User: The target is sporulation protein YqfC from Candidatus Faecivivens.

Target sequence: MAKKSNGFWDELKISMTAPFQVWENGVIYTERCSAVLDIGEGYLRFKLGKIPCTIWGSGLEILSYQDNRLLARGEVERIDFG

Starting nanobody, numbered sequentially along the chain: QVQLVETGGGLVQAGGSLRLSCAASGRLSELNRIAWFRQAPGTEREFVALIILDSLPKYADSVKGRFVISRDNDKNMAYLQMNSLKSEDTAIYYCGASTIVRSRNQYSESAYDYWGQGTQVTVSS

Predicted complex (target, then binder):
Amino acid sequence: MAKKSNGFWDELKISMTAPFQVWENGVIYTERCSAVLDIGEGYLRFKLGKIPCTIWGSGLEILSYQDNRLLARGEVERIDFG
Amino acid sequence: QVQLVETGGGLVQAGGSLRLSCAASGRLSELNRIAWFRQAPGTEREFVALIILDSLPKYADSVKGRFVISRDNDKNMAYLQMNSLKSEDTAIYYCGASTIVRSRNQYSESAYDYWGQGTQVTVSS
Repeated sequence: MAKKSNGFWDELKISMTAPFQVWENGVIYTERCSAVLDIGEGYLRFKLGKIPCTIWGSGLEILSYQDNRLLARGEVERIDFG
Repeated sequence: QVQLVETGGGLVQAGGSLRLSCAASGRLSELNRIAWFRQAPGTEREFVALIILDSLPKYADSVKGRFVISRDNDKNMAYLQMNSLKSEDTAIYYCGASTIVRSRNQYSESAYDYWGQGTQVTVSS
């Protein structure tokens, strides 16, 4: 039997199927961005696979989006899923 | 350096249609936001339409339902289809673009780094 808690196993599984990274320097990166839904003052909204995701913050910028790869940056304050 | 050139302007009767084109001198696909602005005599440039990436258009209220922005990266072209034209649409139309899509000031000319020289659209009543 694997030595995993249900919470850790679930989090690891999510990371392996739909990686989404926020870096200390404000970089936001994912290879699973199926759509960019909107960008406005204080927010960037996109789909991570089938799941809508909203990044709240300041100075948000999309640097590139190609082949489901979203590269963005800004001062991230909160991330909402759903 | 990117150069943008607008074409397709002209004289048209009210209720008619025109399609504006914006040709880019580099790869259009590297311009992640493209917009159309317009300027009538004695006014500031005003936002008309923008498209973010390939698929996220936004429009000024005055043109919603009548204008459609699009792009064709294979042809290095962006377009503004203008239908049901009104005399109030008479202006010089400018194509603007930016590589980076900044969340602030999207509807202001300050958000765009590259501009064309403009094309005149005149709508006669």

Reply: Structures and binding effects alike come from computed models of the complex, not from measurements.

User: What does I52D do in the binder's CDR2?

Reply: Predicted binding is much weaker. I52 only grazes target I39, but with aspartate no reliable binding mode emerges. A charge is probably poorly tolerated beside that hydrophobic side chain.

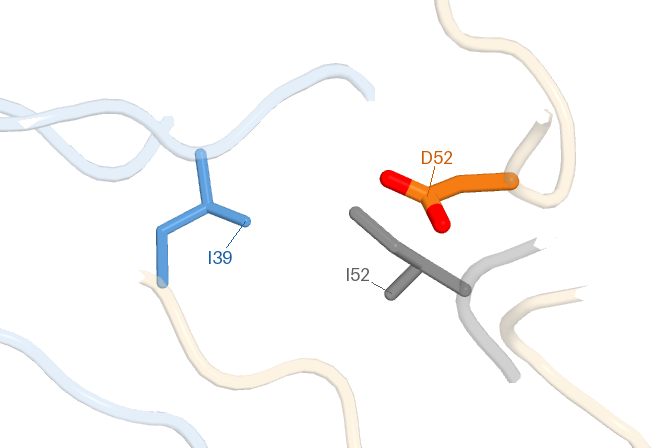
I52D beside target I39, with the old side chain gray, the new one orange and the target blue. Each close-up shows one of several predicted models, with close polar atoms joined by dashes; the text follows the consensus of the predictions, so the two can differ.

User: And I100D, in CDR3?

Reply: The predicted effect is strongly negative. I100 rests against target E61 and L63, whereas the aspartate candidate cannot be placed confidently. It likely sacrifices nonpolar contact and repels E61.

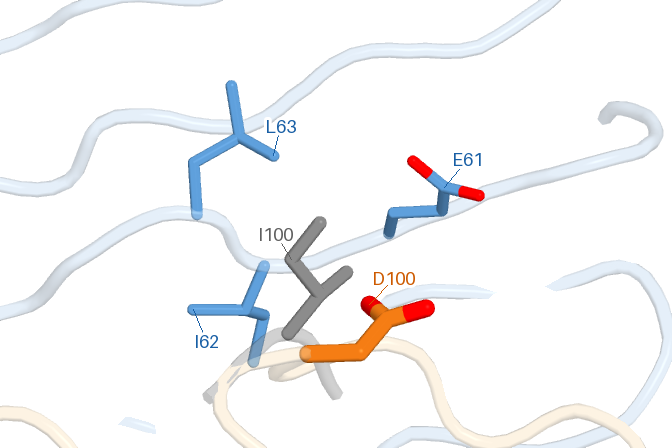
I100D, overlaid on the earlier design's pose, with target E61, I62 and L63.

User: What about P57T in CDR2?

Reply: It is computed to be favorable and becomes the running best. Neither residue touches the target consistently, so contacts don't explain the gain.

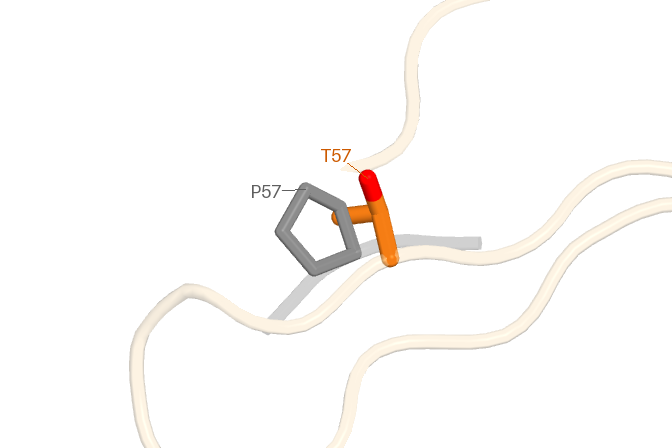
P57T, with no target residue near enough to draw.

User: Suppose we combine L56I, S103H, R104S and Q106Y.

Reply: Predicted binding is far weaker, with no dependable pose. In the running best, binder L56 contacts target L37 and D38, while S103 and Q106 hydrogen-bond to the backbone of target L60 and I39, respectively. Binder R104 is peripheral. No single substitution can be blamed.

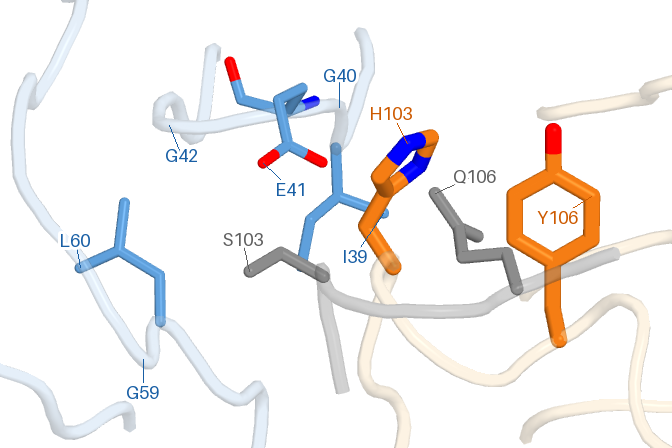
S103H and Q106Y near target I39, G40, E41 and L60.

User: How about R33L in CDR1 with L56I?

Reply: The predicted effect is positive, and both join the running best. Position 33 has no stable target contact either way. I56 lies against target V36 and L37 instead of L37 and D38, plausibly a better hydrophobic match. Binder I52 replaces V101 against target I39, and S103 gains a backbone hydrogen bond with target E41. Neither substitution can take sole credit.

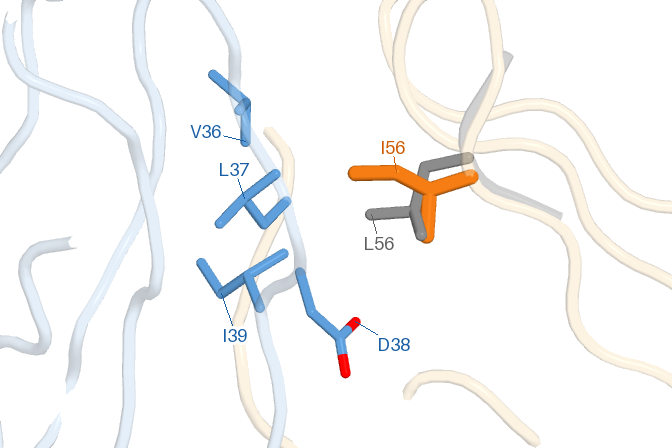
L56I beside target V36, L37, D38 and I39.

User: What happens with L53P and I56S in CDR2?

Reply: The pair is computed to be highly unfavorable. P53 keeps target Y65 but loses V36, and S56 trades packing on target V36 and L37 for a hydrogen bond to L37's backbone. Binder D54 also bonds to that strand, suggesting that polar contacts don't replace the lost hydrophobic cover.

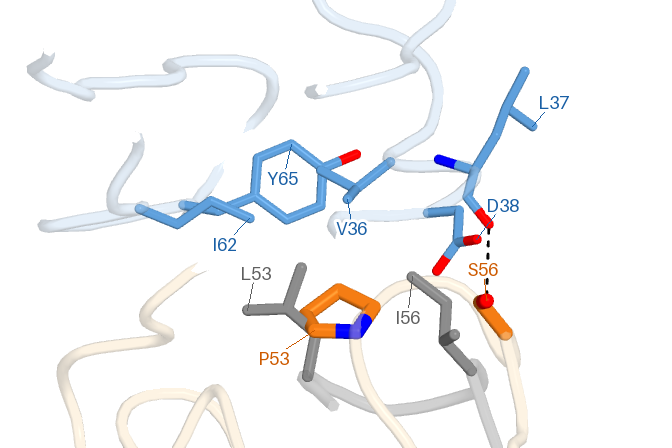
L53P and I56S with target V36, L37 and Y65.

User: And I52P, L53A, I100S and Q106L together?

Reply: Predicted binding is much weaker, and no trustworthy pose remains. The original residues meet target I39, V36, Y65, E61 and L63. Trimming three large hydrophobic side chains may explain the loss, though individual effects are unresolved.

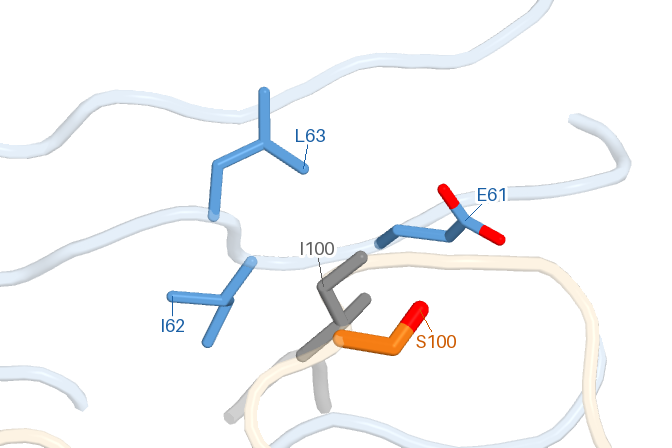
I100S, superimposed on the earlier design's pose, with target E61, I62 and L63.

User: What does I56W with Q106M give?

Reply: A large negative predicted effect. W56 still covers target V36 and L37 and adds a hydrogen bond to V36's backbone. M106 touches target I39 without glutamine's hydrogen bond, and binder S103 loses its bond to target E41. The contacts don't clearly explain so large a drop.

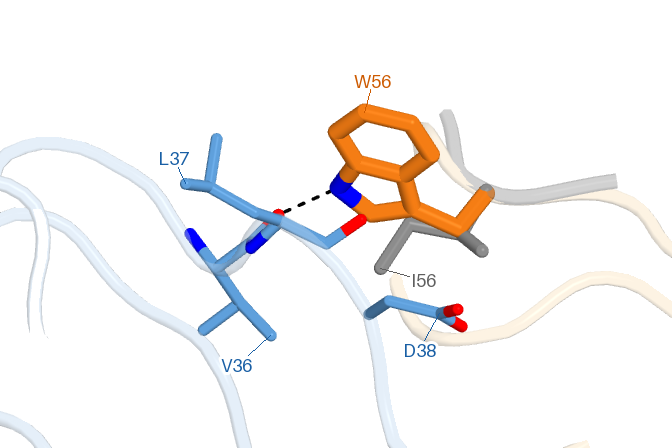
I56W against target V36, L37 and D38.

User: What about Q106R alone?

Reply: It is computed to be very unfavorable. Arginine keeps the hydrogen bond to target I39's backbone, but binder K58 loses its own, and binder S103 loses contact with target G40 and its bond to E41. The long cation may displace nearby K58.

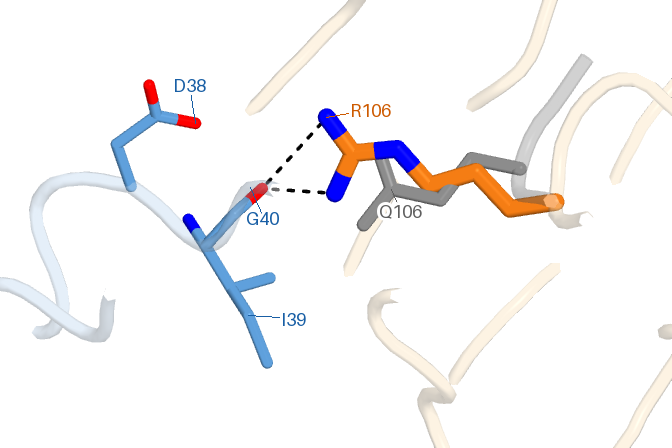
Q106R near target D38, I39 and G40.

User: How do V101P and S103A fare in CDR3?

Reply: Predicted binding is far weaker, without a confident placement. V101 pairs backbone to backbone with target I62, and S103 with target L60 and E41. Proline lacks a backbone NH and alanine lacks serine's hydroxyl, so either could undermine this network.

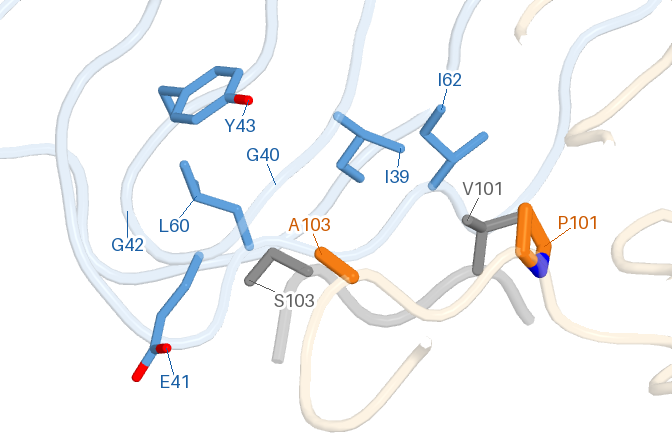
S103A and V101P with target I39, E41, L60 and I62.

User: And I56L paired with Q106R?

Reply: The predicted effect is strongly negative. L56 retains target V36 and L37, and R106 bonds to target I39, but binder I52 and K58 lose their I39 contacts. Q106R alone does the same to K58, making it the likelier cause.

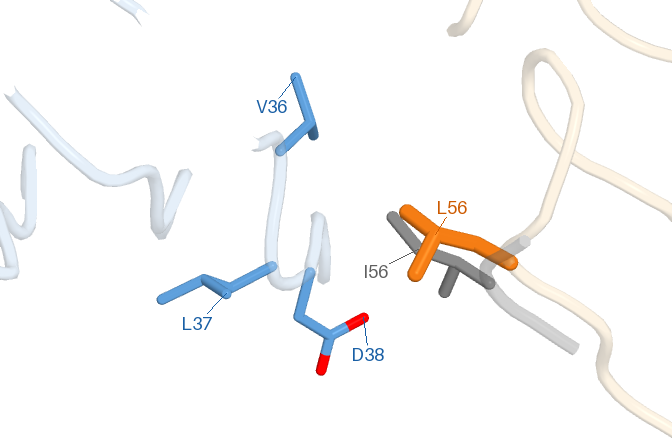
I56L beside target V36, L37 and D38.

User: What about N32G in CDR1 with I56Y?

Reply: Predicted binding becomes much weaker. Glycine gives up N32's faint contact with target L63 and S64. Y56 sits on target L37 and D38, leaving V36, and binder S103 loses its bond to target E41. The ring may fit poorly, but its effect isn't isolated.

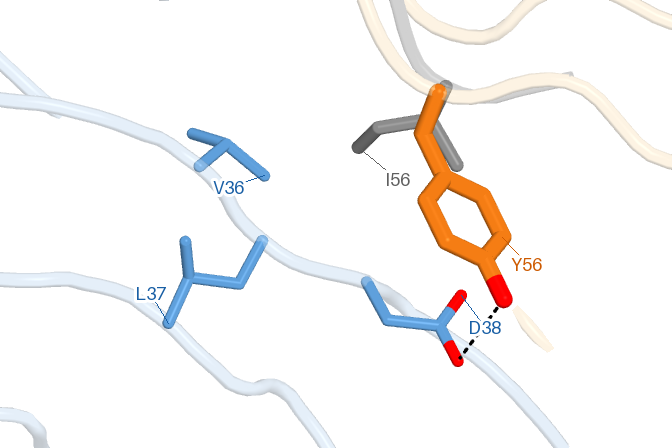
I56Y with target V36, L37 and D38.

User: Suppose we make L53T, I56Y, I100L and V101A.

Reply: That candidate is computed to be highly unfavorable, with no reliable pose. L53 and I56 normally cover target V36, L37 and Y65, while I100 and V101 cover target E61 to L63. Reshaping both patches at once may be too disruptive.

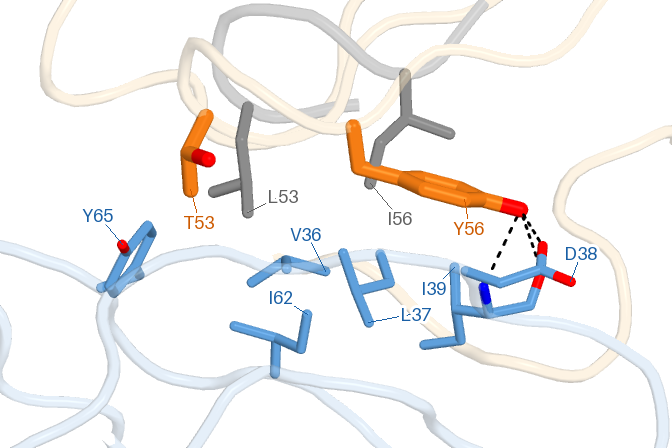
I56Y and L53T near target V36, L37 and Y65.

User: How about T99D and S103H in CDR3?

Reply: The predicted effect is large and negative. Position 99 skims target I62 and L63 either way. H103 keeps the backbone pairing with target L60 and adds hydrogen bonds to target G40, G42 and G59, but loses serine's other bonds to L60 and E41. Histidine's bulk or aspartate's charge could outweigh the additions.

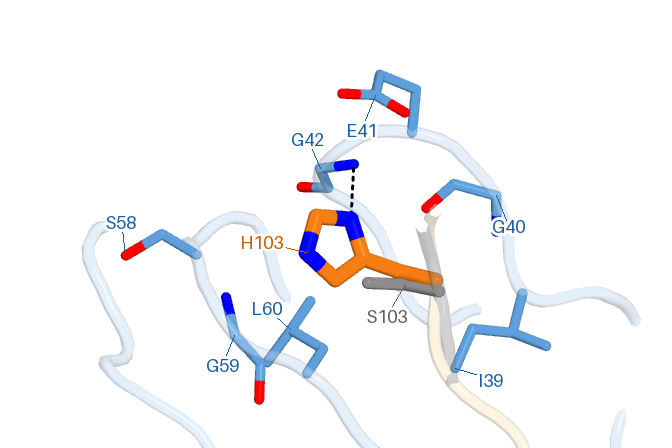
S103H among target I39, G40, E41, G59 and L60.

User: What follows from L28M, N32L, Q106L and S108R?

Reply: Predicted binding is stronger, and all four enter the running best. L32 now packs against target I62, a plausible hydrophobic gain, though not an isolated one. Positions 28 and 108 make no lasting target contact. Binder V101 regains target I39, while I100 leaves target E61. L106 gives up the hydrogen bond to target I39, and S103 its bond to target E41, so neither bond appears essential.

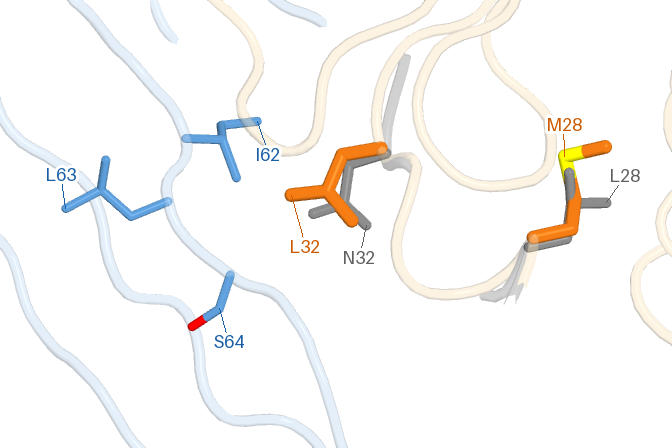
N32L and L28M, with target I62, L63 and S64.

User: And R102Y in CDR3?

Reply: The predicted effect is negative. Both residues lie against target E61, which binder I100 now also touches. Arginine's positive charge may suit that glutamate better, although no salt bridge is modelled.

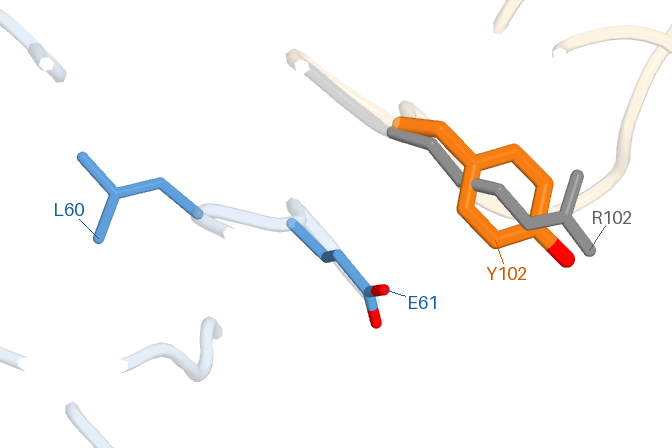
R102Y beside target L60 and E61.

User: What does I100V do?

Reply: Predicted binding is essentially unchanged, so the running best keeps isoleucine. Valine preserves the contact with target L63 and also touches E61, suggesting that either branched hydrophobic side chain fits.

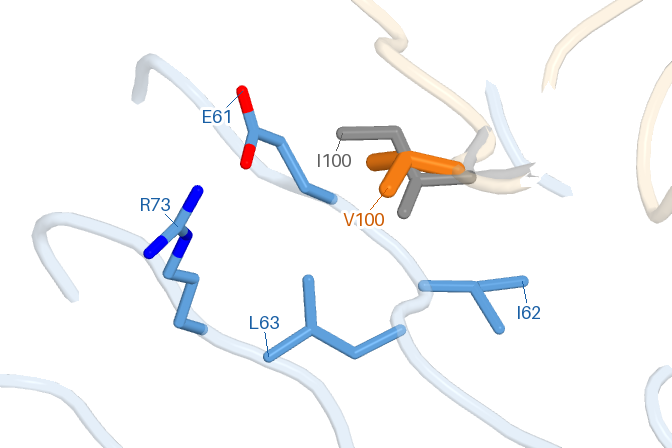
I100V with target E61, I62, L63 and R73.

User: What about I100F, R102L, R104L and N105H?

Reply: Together they are computed to be very unfavorable. F100 meets target E61 instead of L63, and L102 barely reaches E61. L104 settles against target E41, while position 105 remains without steady contact. Losing L63 packing and two positive charges near glutamates may both contribute.

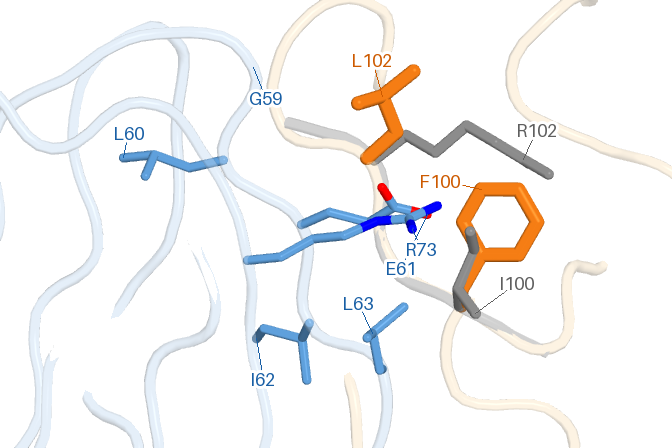
I100F and R102L near target L60, E61 and L63.

User: Which design is best overall?

Reply: The one carrying L28M, N32L, R33L, L56I, P57T, Q106L and S108R. Its modelled interface is confident, and its predicted binding is much stronger than the starting nanobody's.

Final sequence: QVQLVETGGGLVQAGGSLRLSCAASGRMSELLLIAWFRQAPGTEREFVALIILDSITKYADSVKGRFVISRDNDKNMAYLQMNSLKSEDTAIYYCGASTIVRSRNLYRESAYDYWGQGTQVTVSS

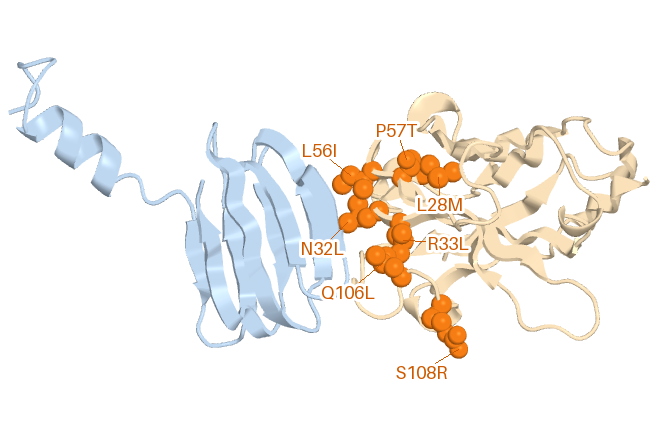
The final complex, with the target pale blue, the binder pale orange and side chains differing from the start as orange spheres.

User: What does this target want from a binder?

Reply: The predictions favor hydrophobic cover over two stretches of target strand, supported by backbone hydrogen bonds. On the first, binder I52 meets target I39, L53 meets V36 and Y65, and I56 meets V36 and L37. Binder K58 forms a salt bridge with target D38 and bonds to I39's backbone.

On the second, binder L32 covers target I62, and isoleucine or valine at 100 covers target L63. Binder V101 and the small, polar S103 pair with the backbone of target I62 and L60, and arginine is preferred to tyrosine at 102, beside target E61.

The predictions argue against aspartate at binder positions 52 and 100 and arginine at 106. Less certainly, since these appear only in combinations, they disfavor serine or aromatics at 56, shrinking 53 or 101, and replacing S103. Extra hydrogen bonds alone don't ensure stronger predicted binding.